# Mutating a minibinder against ribosomal protein L38e

The site on ribosomal protein L38e from Hexamitinae is a stretch of strands and loops crowded with lysine and arginine. These long, flexible, positively charged side chains are costly to remove from water, so a binder must repay that cost while finding a definite fit among them. All structures and binding changes described here are computational predictions, not measurements.

Target sequence: MPASINQEQFEKIVATQTVAELRVKRIERGNNQGHMKLKLRTPRRLYTLYLKDPGVAKTLVKAAQTKNIQIVKFKHGKRV

Starting binder, 81 residues: SMHLNAMELYFKEEFEESVEDYVRDNGPDLSLSQVLQDTVAEMLKDGSITQKEGDRLFRKFFNYYRSEGRFEKLIQRILNQ

In silico complex, binder last:
């Protein structure tokens, strides 16, 4: 099952573990439309960070890119 | 064969992603009802659905995946990747 994490844990995983990909999902409907889910796929587990602020999400994505982590974006449930 | 609106399609994709990641992480011994409950809970928490929508999605997809061995076929597809 996916593990929920906070931002501090997200940053630690990016800094210390092998991450195969970072999945970027935007909530596309409902009261929280526009909020973000960032998912870290490691060999052992999928970790999920929920963020209300898309600006914070952009910063974390850029940090992961500097570590050469593959970024995968989703629209309507599909990889793009 | 099943007609899905945008919410239902989004739910189905989230559910199937969860099954795939669970199978990769823990092997194929998992409960259809538990993964559906977890998917509903996640989408309630992120505000994508209401409780009433969650109850309806659970019933619809539970009946769908329990029929014709669809859940077992999904797991087998994942294992054969």
């Amino acid at each position: 099952m996916p593990a929920s994490i906070n931002q501090e844990q997200f940053e630690k995983i990016v800094a210390t573990q092998t991450v195969a990909e970072l999945r970027v999902k935007r909530i596309e409907r409902g009261n929280n439309q526009g909020h973000m889910k960032l998912k870290l796929r490691t060999p052992r587990r999928l970790y999920t960070l929920y963020l209300k602020d898309p600006g914070v999400a952009k910063t974390l994505v850029k940090a992961a890119q500097t570590k050469n982590i593959q970024i995968v974006k989703f629209k309507h449930g599909k990889r793009v | 064969s099943m007609h899905l609106n945008a919410m239902e399609l989004y739910f189905k994709e989230e559910f199937e992603e969860s099954v795939e990641d669970y199978v990769r992480d823990n092997g194929p011994d998992l409960s259809l009802s538990q993964v559906l409950q977890d998917t509903v809970a996640e989408m309630l928490k992120d505000g994508s659905i209401t409780q009433k929508e969650g109850d309806r999605l659970f019933r619809k997809f539970f009946n769908y995946y329990r029929s014709e061995g669809r859940f077992e076929k999904l797991i087998q597809r994942i294992l054969n990747q």

The starting binder has no reliably predicted position on the target. Each round mutates the best design so far, and only improvements are carried forward.

## Round 1

I to N at position 49 makes predicted binding weaker. This binder loop residue becomes polar, but neither version docks convincingly, so no contact explains the loss.

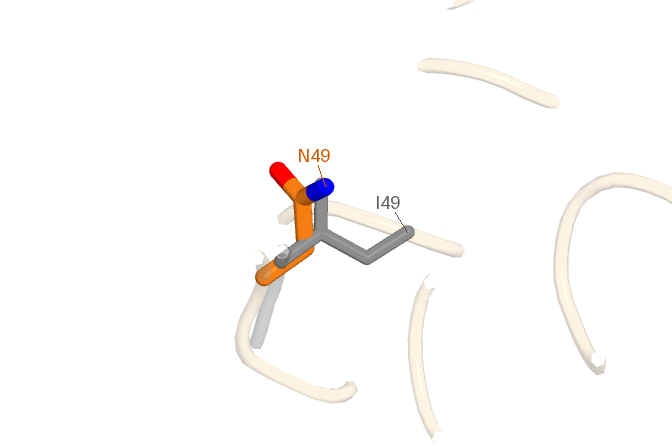
I to N at position 49, overlaid with no target residue nearby; close-ups show old side chains in gray, new ones in orange and target residues in blue. Here and below, any dashes link polar atoms that lie close in one sampled model; the text follows the consensus of the predictions, so the two can differ.

## Round 2

Engineered into the starting design, D to S at position 46 roughly preserves predicted binding. Removing this charge from the binder's second helix leaves the docking unresolved.

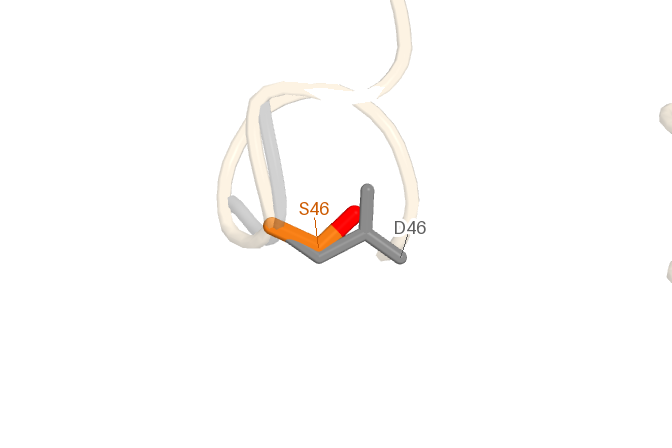
Overlay of D to S at position 46, with no target residue close enough to draw.

## Round 3

The computed affinity of the variant with D to W at position 21 comes out about even with the start. A large aromatic ring on the first helix does not settle the binder into place.

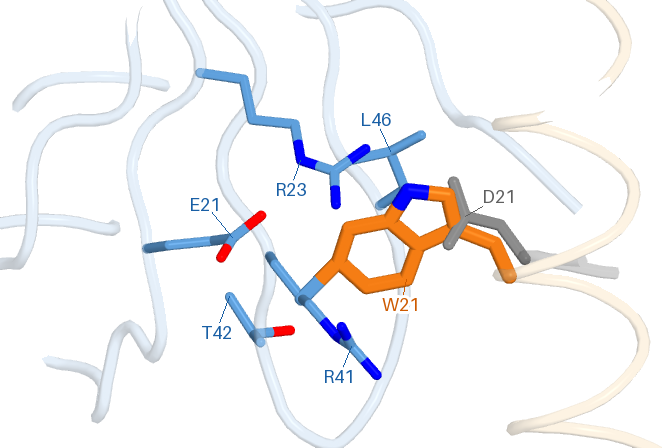
D to W at position 21, with target E21, R23, R41, T42 and L46.

## Round 4

E to Q at position 53 makes modelled binding weaker. Losing a negative charge from the third helix may lessen attraction to the basic target, though neither version has dependable contacts to confirm this.

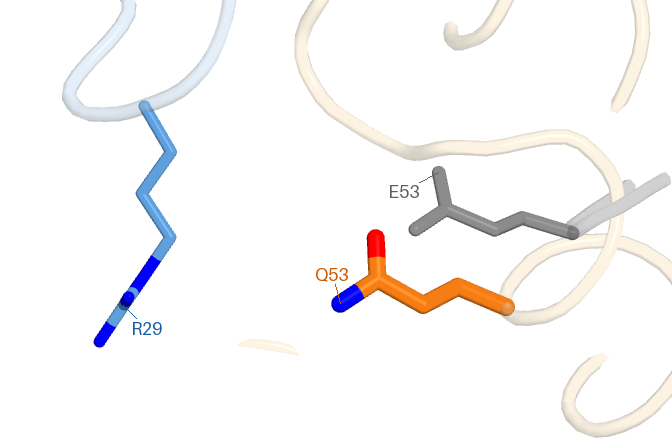
E to Q at position 53, with target R29.

## Round 5

Introduced into the starting design, D to E at position 46 greatly tightens predicted binding. A well-defined complex now appears, in which binder E46 forms a salt bridge with target K37, packs against I27 and makes a backbone hydrogen bond to N32. Glutamate keeps the charge and adds one methylene, so it probably supplies reach that both aspartate and serine lack. This variant becomes the best design so far.

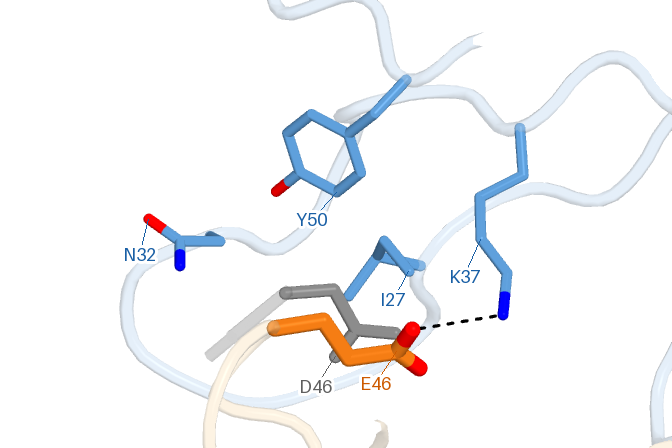
D to E at position 46, with target I27, N32, K37 and Y50.

## Round 6

The predicted affinity with Y to D at position 10 falls far behind the best design so far. Binder Y10, on the first helix, hydrogen-bonds to target K37, whereas aspartate holds no lasting contact. Binder E20 also loses its salt bridge with target R41, which pairs with binder D21 instead. A short acid apparently cannot replace tyrosine's reach and bulk.

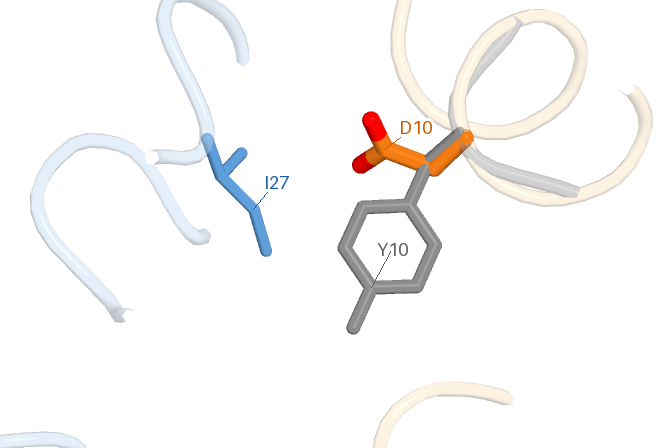
Overlay of Y to D at position 10, with target I27.

## Round 7

E to W at position 17 makes computed binding much weaker. Binder E17, on the first helix, forms salt bridges with target R23, K25 and K39 and rests against L46. With tryptophan the binder no longer docks reliably, plausibly because a bulky neutral ring cannot satisfy that cluster of charges.

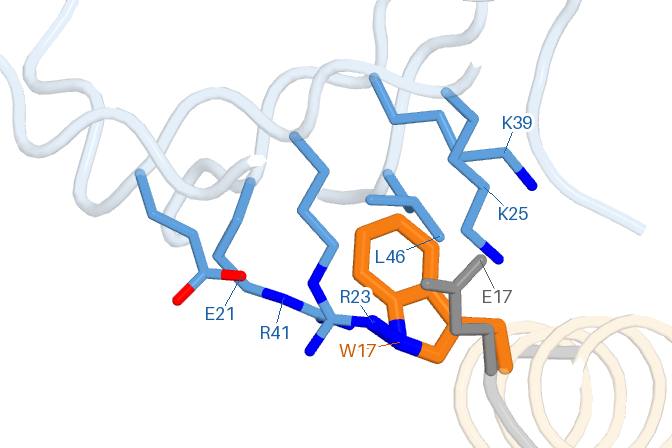
E to W at position 17, with target E21, R23, K25, K39, R41 and L46.

## Round 8

Built into the best design so far, E to Y at position 20 sharply loosens predicted binding. The glutamate's salt bridge with target R41 gives way to a ring that only grazes R23. Binder D21 and D25 gain salt bridges, but A6, Y10 and E13 lose their contacts with target H76, K37 and F74, suggesting that the whole first helix shifts.

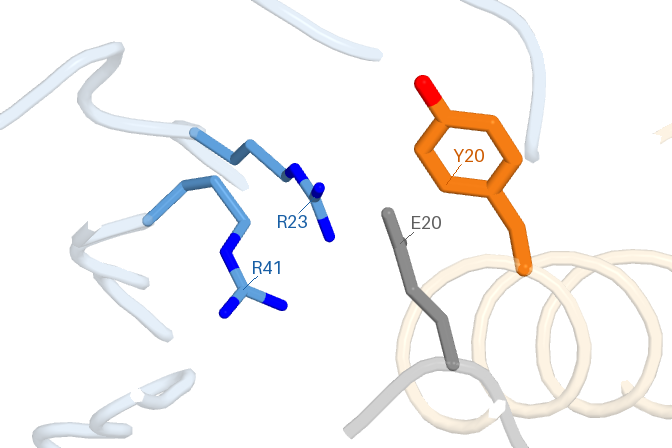
E to Y at position 20, with target R23 and R41.

## Round 9

The modelled affinity with E to D at position 14 comes out far behind. Both acids, on the first helix, bridge to target K25, K37 and K39, and binder D25 even gains a bridge to target R45. The contacts do not account for the loss, though a shorter side chain may pair with poorer geometry.

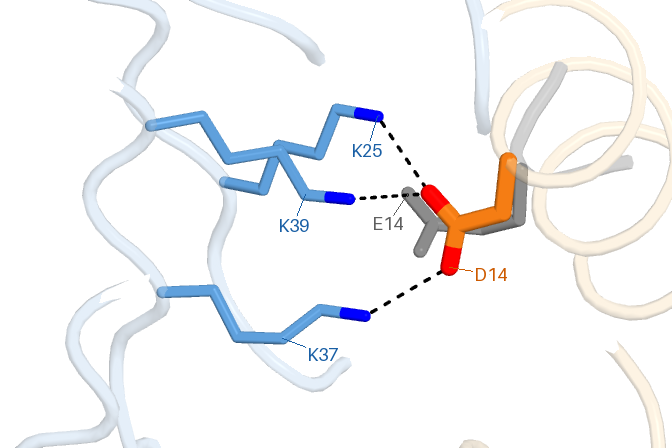
E to D at position 14, with target K25, K37 and K39.

## Round 10

E to D at position 17 makes predicted binding much weaker. Aspartate retains the contacts with target R23, K25, K39 and L46, and binder D21 adds a salt bridge with target R41, so no missing partner explains the result. Together with the tryptophan variant, it suggests that both charge and length matter here.

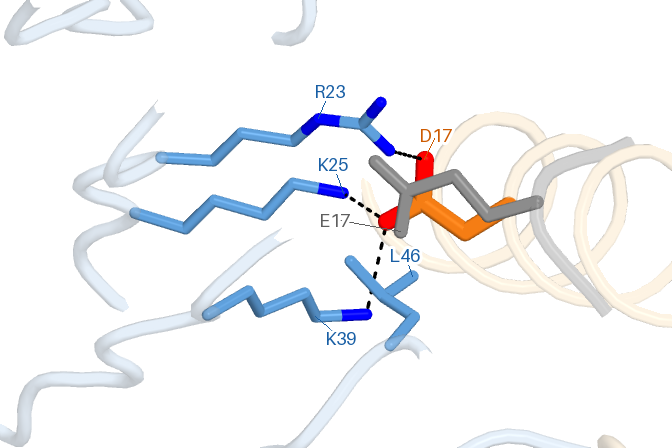
E to D at position 17, with target R23, K25, K39 and L46.

## Round 11

Placed in the best design so far, L to I at position 9 greatly loosens computed binding. Leucine packs against target K78, while isoleucine only brushes H76. Binder A6, E13 and E20 lose contacts, D21 gains salt bridges, and binder R24 nears the like charge of target R23. Branching closer to the backbone may alter how the first helix sits.

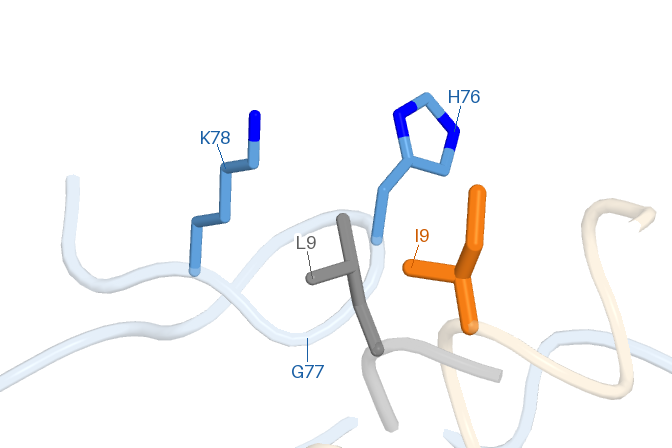
L to I at position 9, with target H76, G77 and K78.

## Round 12

The expected affinity with K to E at position 45 comes out far behind. Binder K45, on the second helix, makes only glancing contact with target N32, yet reversing its charge leaves no reliable complex. So slight a contact does not explain the effect.

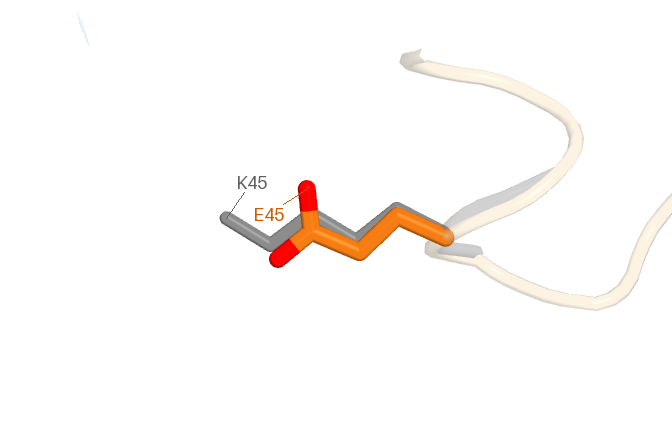
Overlay of K to E at position 45, with no target residue close enough to draw.

## Round 13

S to A at position 48 makes predicted binding much weaker. This binder loop residue keeps its backbone hydrogen bond to target R29, and binder D21 gains a salt bridge with target R41. The cause is not evident at the interface; the serine hydroxyl may help shape the loop.

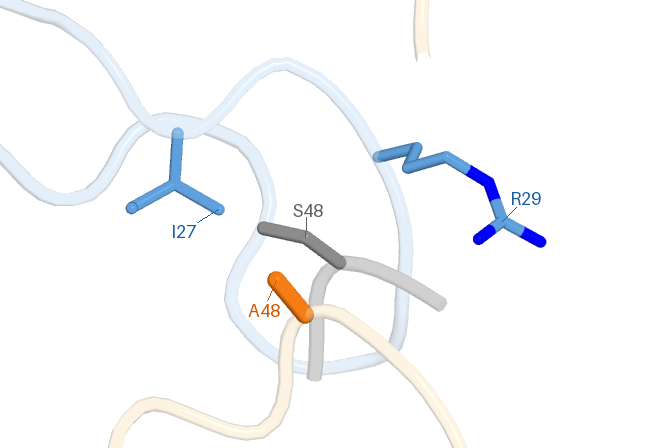
S to A at position 48, with target I27 and R29.

## Round 14

Engineered into the best design so far, K to A at position 45 sharply loosens modelled binding. The marginal contact with target N32 again gives way to uncertain docking. Since alanine and glutamate both have this effect, losing lysine seems to be the problem, perhaps because it supports the binder's structure beside E46.

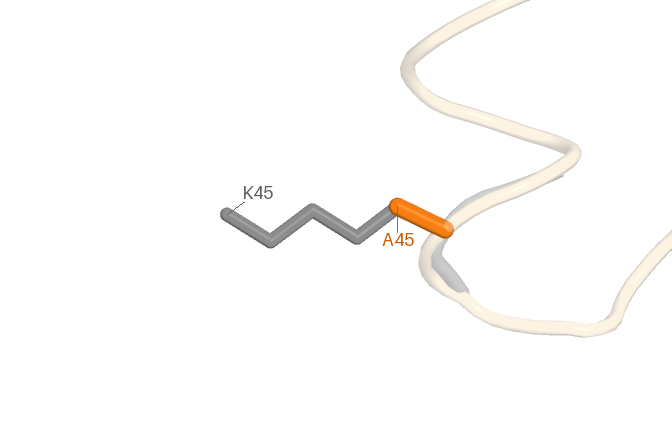
Overlay of K to A at position 45, with no target residue close enough to draw.

## Round 15

The predicted affinity with D to A at position 21 comes out behind. Binder D21 touches target M1, bridges to R45 and hydrogen-bonds to the backbone of L46. Alanine only packs against M1 and P2, and although binder D25 takes over R45, this seems not to replace the lost polar contacts. The earlier, neutral tryptophan mutation here was made before the binder had a defined interface to lose.

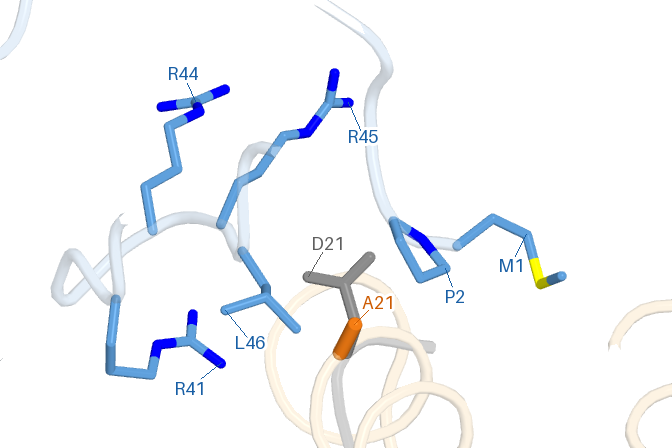
D to A at position 21, with target M1, P2, R41, R44, R45 and L46.

## Round 16

E to A at position 20 makes computed binding weaker. The salt bridge with target R41 disappears, and alanine finds no stable partner. Contacts reshuffle along the first helix, with binder Y10 trading its hydrogen bond to target K37 for packing against G77. Both replacements at position 20 suggest that the acid helps hold the helix in register, and tyrosine's bulk may add to its larger penalty.

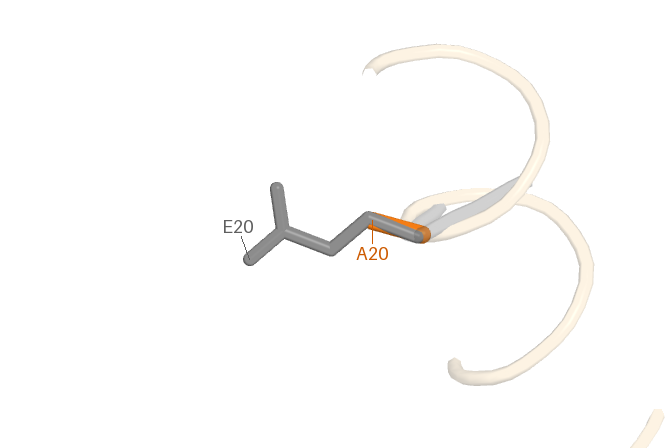
Overlay of E to A at position 20, with no target residue close enough to draw.

## Round 17

Introduced into the best design so far, E to N at position 13 tightens predicted binding. Binder E13 packs against target F74 without forming a salt bridge. Asparagine keeps that packing, adds contact with G77 and hydrogen-bonds to K25. A compact neutral amide probably suits this spot better than an unpaired charge, and the mutation is kept.

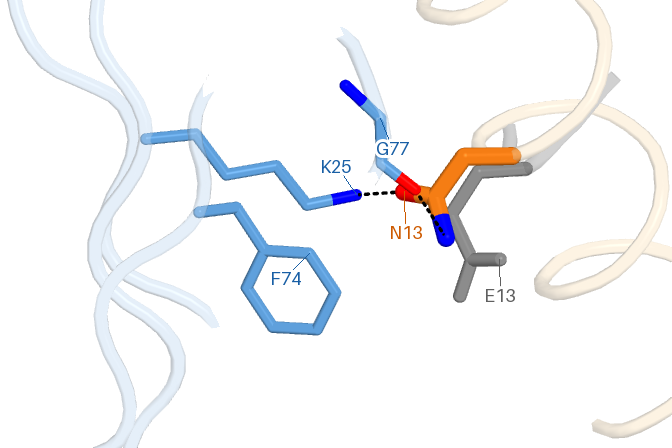
E to N at position 13, with target K25, F74 and G77.

## What the target wants from a binder

The best design overall carries D to E at position 46 and E to N at position 13. It has a confidently modelled interface and is predicted to bind far better than the start.

Final binder: SMHLNAMELYFKNEFEESVEDYVRDNGPDLSLSQVLQDTVAEMLKEGSITQKEGDRLFRKFFNYYRSEGRFEKLIQRILNQ

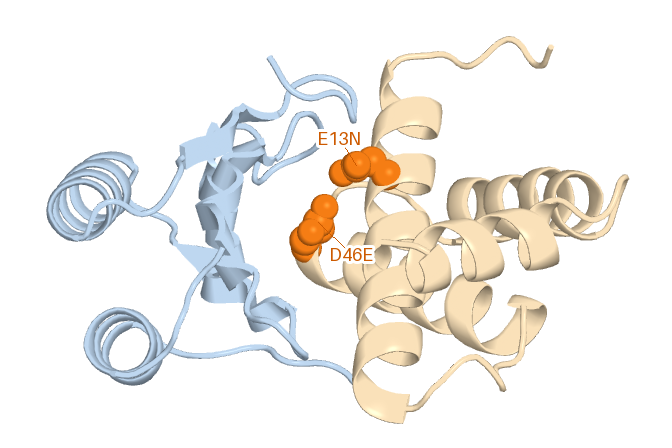
The final complex, with the target in pale blue, the binder in pale orange and side chains that differ from the start as orange spheres.

The predictions favor a first helix that presents acids to the target's basic residues: glutamates at binder positions 14 and 17 for target R23, K25, K37 and K39, glutamate at 20 for R23 and R41, and aspartate at 21 for R45. Earlier on that helix they favor neutral side chains, with leucine at 9 against target K78, tyrosine at 10 bonding to K37, and asparagine at 13 between K25 and F74.

A second patch relies on glutamate at binder position 46 reaching target K37 and I27, while binder S48 and E53 engage target R29. Binder K45 and the S48 hydroxyl appear worth keeping, although their contacts do not show why.

The predictions argue against shortening glutamate to aspartate at 14, 17 or 46, putting aromatic rings at 17 or 20, and swapping leucine for isoleucine at 9. They also discourage adding negative charge indiscriminately, as at 10 or 45: an acid seems to help most where its length and position match a basic partner.